Engineer: An arginine, the second of two in a row, sits on a loop at the site of our target, a DUF2442 domain-containing protein from a Flavobacteriales bacterium.

The target sequence is: MRSSKPGKTTSAKTEGKRPSDPIDRLIIDGGLRIKDVYIRKDLDLLMVVLNNGSTVRSTVSMHRRLKGAKQSVLEQWQLIGGGRGIHWEMLDEDLSLRGFIVDSAMRNAVEELTAPAGRTQRLNPRTTTNPPTG

The starting minibinder is: MTNEEFEKLFKKLSKDNGDMMSEELYEYFKKKYKNDPKKLVKRIYRFYDPGYEPSDEELEEFFKNL

Modelled complex:
Amino acid sequence: MRSSKPGKTTSAKTEGKRPSDPIDRLIIDGGLRIKDVYIRKDLDLLMVVLNNGSTVRSTVSMHRRLKGAKQSVLEQWQLIGGGRGIHWEMLDEDLSLRGFIVDSAMRNAVEELTAPAGRTQRLNPRTTTNPPTG
Amino acid sequence: MTNEEFEKLFKKLSKDNGDMMSEELYEYFKKKYKNDPKKLVKRIYRFYDPGYEPSDEELEEFFKNL
Repeated sequence: MRSSKPGKTTSAKTEGKRPSDPIDRLIIDGGLRIKDVYIRKDLDLLMVVLNNGSTVRSTVSMHRRLKGAKQSVLEQWQLIGGGRGIHWEMLDEDLSLRGFIVDSAMRNAVEELTAPAGRTQRLNPRTTTNPPTG
Repeated sequence: MTNEEFEKLFKKLSKDNGDMMSEELYEYFKKKYKNDPKKLVKRIYRFYDPGYEPSDEELEEFFKNL
């Protein structure tokens, strides 16, 4: 009944019970927004600063429409949707805050799970007080 | 397309993507893509689902079933 997205994977129905997406809730209900963006092509850095003071690290090269652009073009971005996304007019590209968060979370999780035995495990990430990540 | 047609299309796309219609996004996408409906659909789906990039053929089918 509600299957109207074009070309979405045909197996999308197996995901019909997708739990409430906590990232979407942070953005929709929690008001999480992009506040600023710092880009360094020479360092392959795309850093997104959020309105709660957090940052989300990405890379220029992982974004197909950005990786071929010069620094001067990458710098010409604008926030859209009040900070729900970023638009690059010269590249005709829109990237969402959701996408940056998902990509960062995936990378962080992989790093944690593949850390050498030395493990940079933070001791107990948060026994102190604020469990914001969780 | 007309403003009425745009609003109907945008409402459907917003519903397909978590019902995230905000006035700011509505005005942005209207200003930018009202007269390019294929790009509008492509951009909105990719905006809310970064792994999703419909082809031109899928977009044509979307509009035929609209």

How should I read the results?

Analyst: The structures are computed rather than measured, so every effect on binding is a prediction. Each mutant is compared with the working design, the best binder so far.

Engineer: What happens with F47→N in the binder's third helix and Y52→D in the following loop?

Analyst: The calculation disfavors the pair. Neither the start nor the mutant has a reliable placement on the target. Trading two aromatic rings for small polar groups may remove useful packing surface, but their effects cannot be separated.

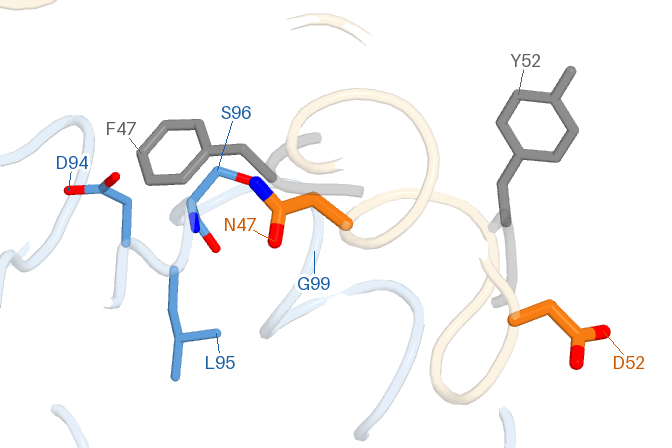
F47→N and Y52→D near target D94, L95 and S96, with old side chains gray, new ones orange and target residues blue, as in all close-ups. Throughout, dashed lines are the polar contacts of just the one model drawn; the text goes by what most predictions agree on, which may be fewer bonds.

Engineer: And N17→D, in the loop after the first helix?

Analyst: The calculation is indifferent. This adds a negative charge with little change in shape, and the placement remains too uncertain to assign contacts.

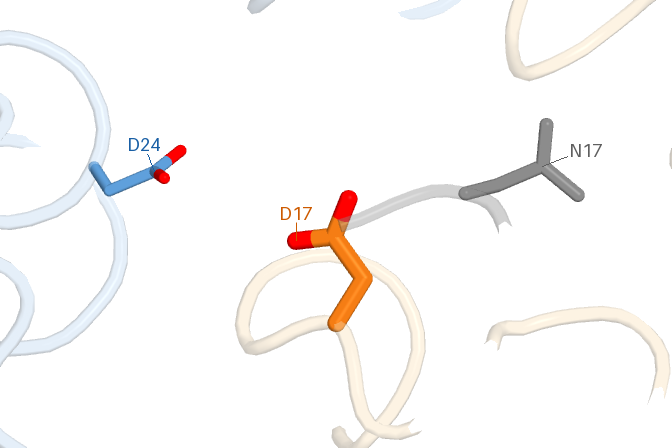
N17→D with target D24.

Engineer: What about Y28→M in the second helix, with P54→W in the later loop?

Analyst: That mutant is disfavored. It swaps a ring for a flexible chain and a rigid proline for a bulky tryptophan. With no dependable model of the interface, either could be responsible.

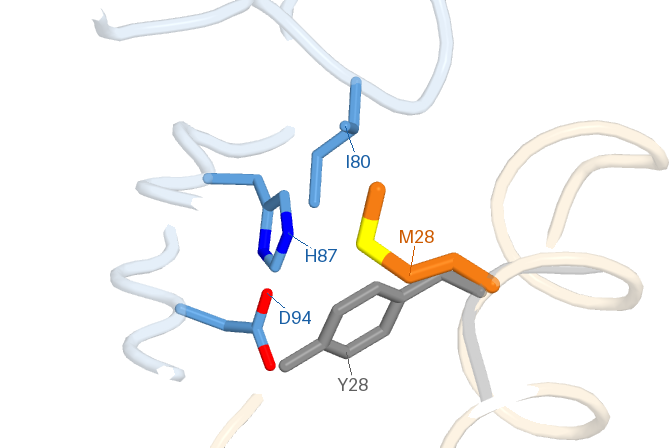
Y28→M with target I80, H87 and D94.

Engineer: Suppose the third helix takes R43→V and R46→L.

Analyst: Together they are disfavored by the calculation. Two charged, hydrogen-bonding side chains become hydrophobic, and the binder still finds no clear position, so contacts offer no explanation.

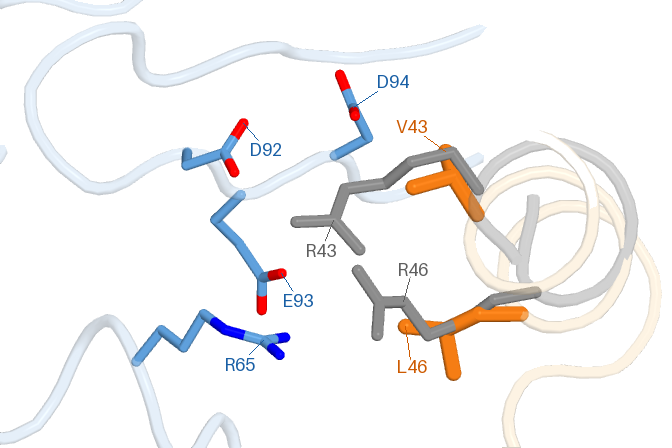
R43→V and R46→L with target R65, D92, E93 and D94.

Engineer: How does Y28→F fare?

Analyst: It comes out about even. The ring stays and only the hydroxyl goes, though the docking is too doubtful to say what either touches.

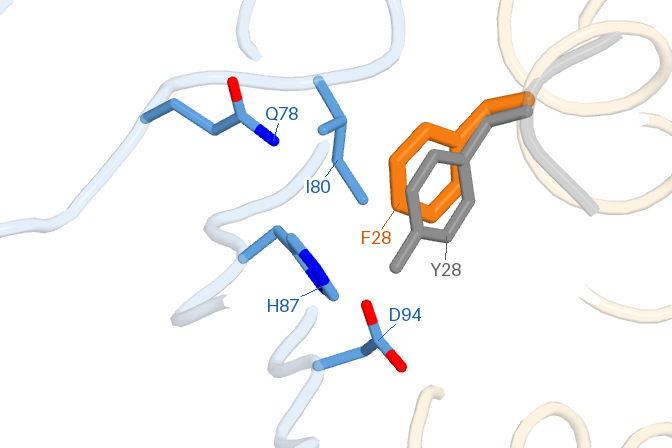
Y28→F with target I80, H87 and D94.

Engineer: And R46→Q?

Analyst: This substitution is favored by the calculation. The binder now takes a credible position, with Q46 hydrogen-bonded to R65, that loop arginine on the target. A plausible reading is that the binder's arginine repelled it, while neutral glutamine can accept a hydrogen bond. The earlier leucine also removed the charge, but could not make that bond and came with a second change. Q46 enters the working design.

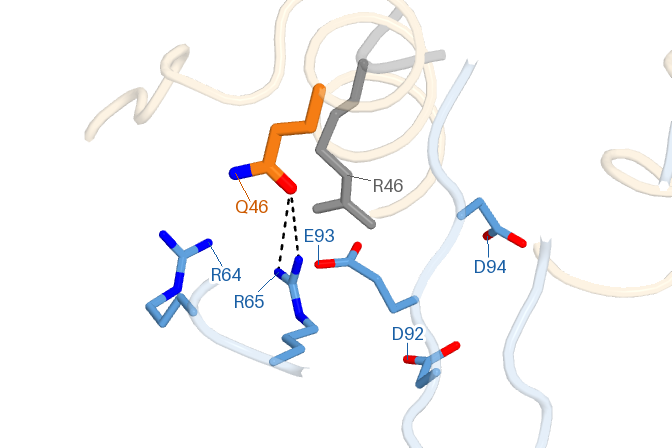
R46→Q with target R64, R65 and D92.

Engineer: What does L25→S do in the second helix?

Analyst: The calculation strongly disfavors it. The binder's L25 packs against target I80, G81 and R84, and with serine the model no longer settles on a placement. Serine is probably too short and polar to cover that patch.

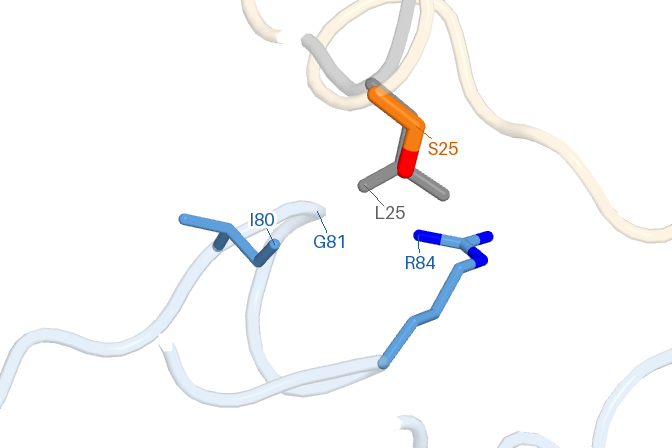
L25→S with target I80, G81 and R84.

Engineer: Take K32→E in the second helix together with F47→W.

Analyst: The pair is heavily disfavored. In the working design, K32 forms a salt bridge with target D92. F47 nestles against target I80, G85, D94, L95 and S96, and its backbone hydrogen-bonds to S96. The mutant loses any reliable placement. Glutamate could repel D92, and tryptophan could be too large for that space, but neither is tested alone.

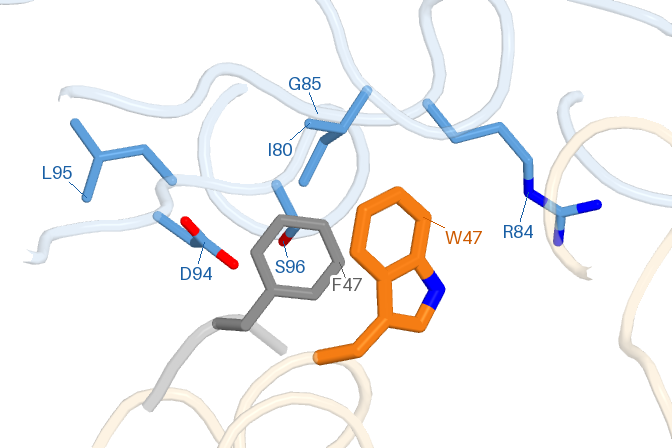
F47→W with target I80, G85, D94, L95 and S96.

Engineer: What about F29→R, also in the second helix?

Analyst: It is disfavored, and the placement again becomes uncertain. F29 only grazes target D94, which explains little. The ring may instead support the binder's own fold, a job poorly suited to a charged side chain.

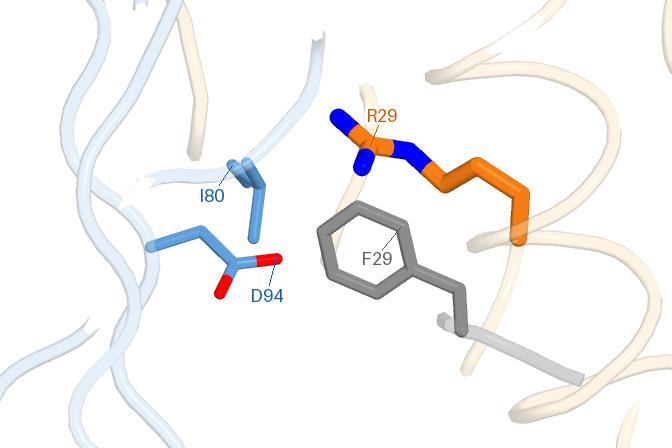
F29→R with target I80 and D94.

Engineer: How about K12→E in the first helix, with G18→P in the loop after it?

Analyst: The calculation favors this mutant by a wide margin. K12 only brushed target S4, and E12 has no lasting contact. G18 skimmed target D24 and I28, whereas P18 rests against both. The binder's neighboring D19 also gains packing on target I27 and I28, despite coming close to the like charge of D24. Proline may stiffen the loop in a useful shape, though the charge reversal could contribute too. Both are carried forward.

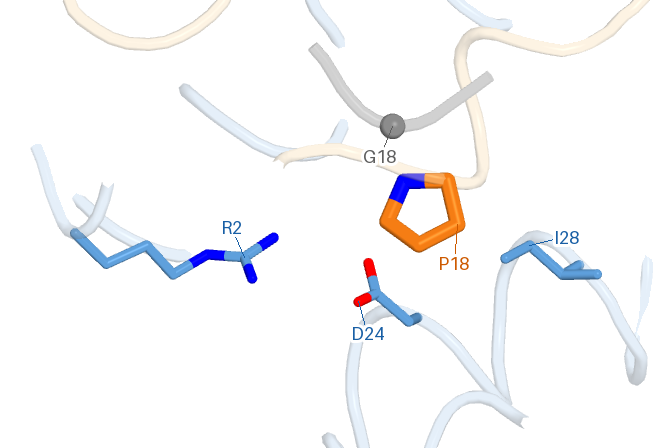
G18→P with target D24 and I28.

Engineer: And M20→L in that same loop?

Analyst: Leucine is favored, and joins the working design. Neither side chain keeps a contact with the target, and elsewhere the binder's Y52 and F62 lose their packing on target K5 and P6. The contacts do not explain the gain, which might come from packing within the binder.

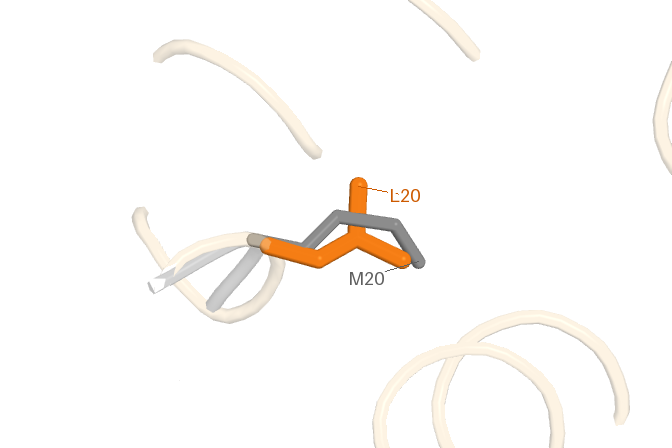
M20→L, with no target residue close enough to be drawn.

Engineer: What comes of P50→L, just after the third helix?

Analyst: The calculation has no real preference. Proline lies against target H63 and L95, and leucine keeps both while reaching G99 and F100. Touching more surface brings no predicted benefit here, so proline stays.

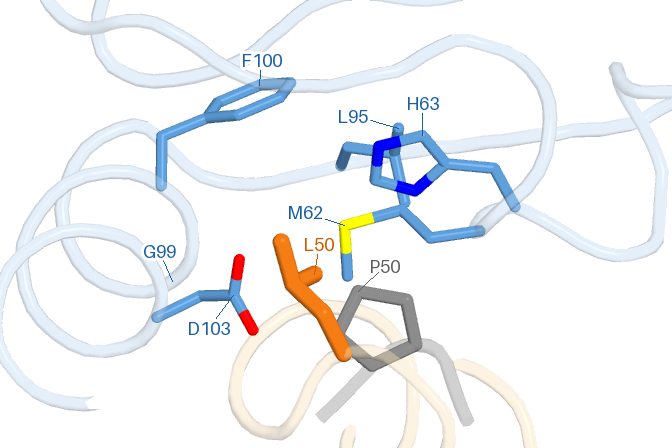
P50→L with target H63, L95, G99 and F100.

Engineer: Consider E24→A and Y28→F together in the second helix.

Analyst: The result is essentially unchanged, although the binder shifts. A24 still touches target G81 but gives up the salt bridge E24 made with R84. F28 keeps the packing on target I80, H87 and D94 while losing the hydrogen bonds to the latter two. Taken with the earlier Y28→F result, this suggests that the ring matters more than its hydroxyl. Neither substitution is kept.

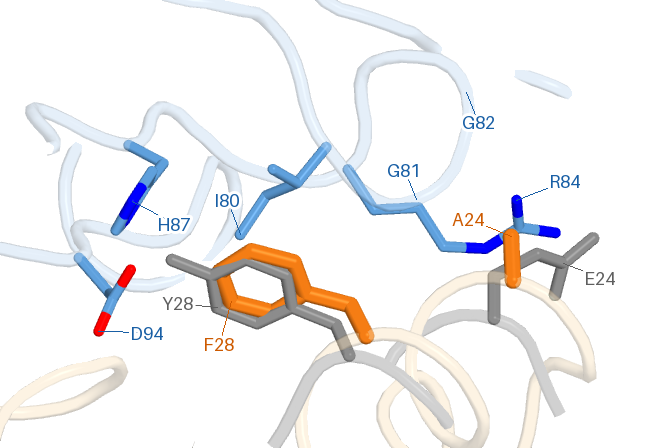
E24→A and Y28→F with target I80, G81, R84, H87 and D94.

Engineer: What if the binder's loop takes P18→Y and D19→Y?

Analyst: That is strongly disfavored by the calculation. P18, which in the working design lies against target K17 and D24, gives way to a tyrosine that meets target T14, P19 and I28 and hydrogen-bonds to the K17 backbone. Y19 keeps target I27 but trades I28 for R84 and R98. The binder moves, F47 loses its backbone-to-backbone bond with target S96, Y48 leaves S96, and R43 stops packing on target R65. The two large rings seem to win local contacts at the expense of the central interface.

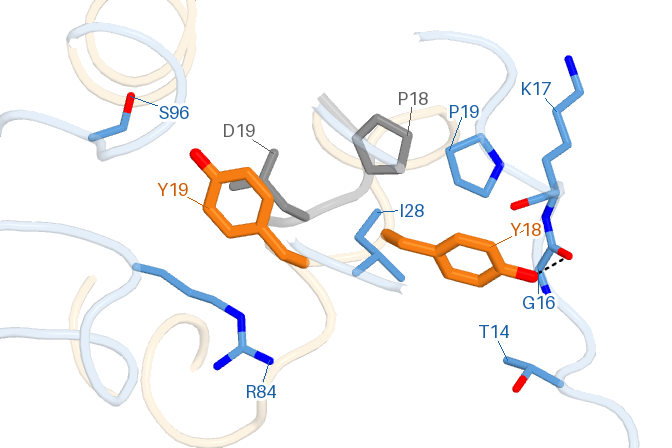
P18→Y and D19→Y with target T14, K17, P19, I28 and R84.

Engineer: And Y48→R in the third helix?

Analyst: The calculation disfavors it sharply. Y48 lies across target S96 and R98, while arginine holds no stable contact, perhaps because R98 repels it. The binder shifts, and its E53 gains a salt bridge with target R65. However, D19 leaves target I28, R43 stops packing on R65, and the backbone-to-backbone bond between F47 and target S96 breaks.

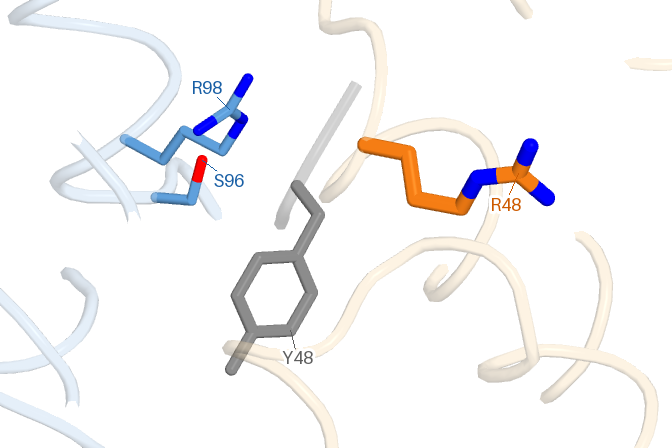
Y48→R with target S96 and R98.

Engineer: What about D19→P with K32→R?

Analyst: The combination is disfavored by a large margin. P19 touches target D24 but lacks the aspartate's packing on I27 and I28. K32, by now only skirting target H87 and D92, becomes an arginine that hydrogen-bonds to H87 and forms a salt bridge with target E89. Yet the binder shifts, again losing the backbone pairing of F47 with target S96 and the packing of R43 on target R65. The new polar contacts apparently cannot compensate, and which substitution drives the shift is unresolved.

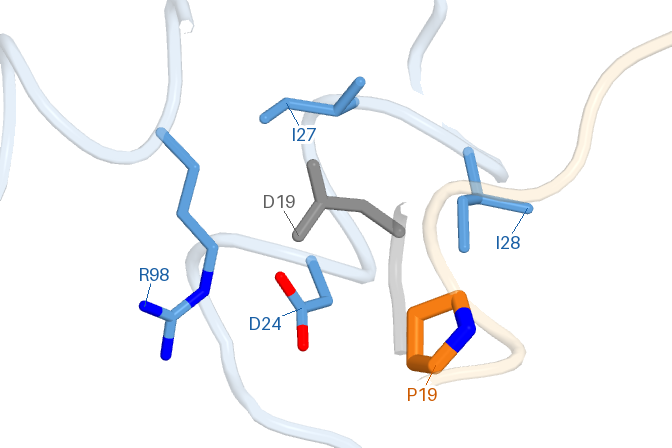
D19→P with target D24, I27 and I28.

Engineer: Which design comes out best overall?

Analyst: The one carrying K12→E, G18→P, M20→L and R46→Q. The calculation favors it greatly over the start and models its interface with confidence.

Its sequence is: MTNEEFEKLFKELSKDNPDLMSEELYEYFKKKYKNDPKKLVKRIYQFYDPGYEPSDEELEEFFKNL

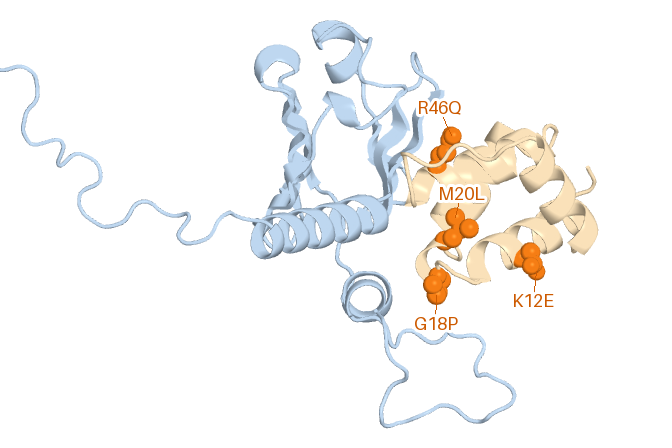
The whole final complex, with the target pale blue, the binder pale orange and side chains that differ from the start as orange spheres.

Engineer: So what does this target want from a binder?

Analyst: The predictions favor a hydrophobic and aromatic center. That means the binder's L25 and a ring at position 28 over target I80, F47 against the target's D94 to S96 with its backbone paired to S96, and Y48 across target R98.

Around that center, they favor neutral, polar Q46 facing target R65. In the model, the binder's K39 and R43 form salt bridges with target D92, and its E53 with target R64, though none is tested alone. The binder's loop does best with P18, D19 and L20, in a design that also carries E12. Position 50 accepts proline or leucine, and the E24 salt bridge and Y28 hydroxyl appear dispensable.

The predictions argue against a small polar residue at binder position 25 and against arginine at 29, 46 or 48. Replacing F47 or D19 also looks risky, although that evidence comes only from paired substitutions. New contacts at the edge do not appear to pay when the backbone pairing with target S96 is lost.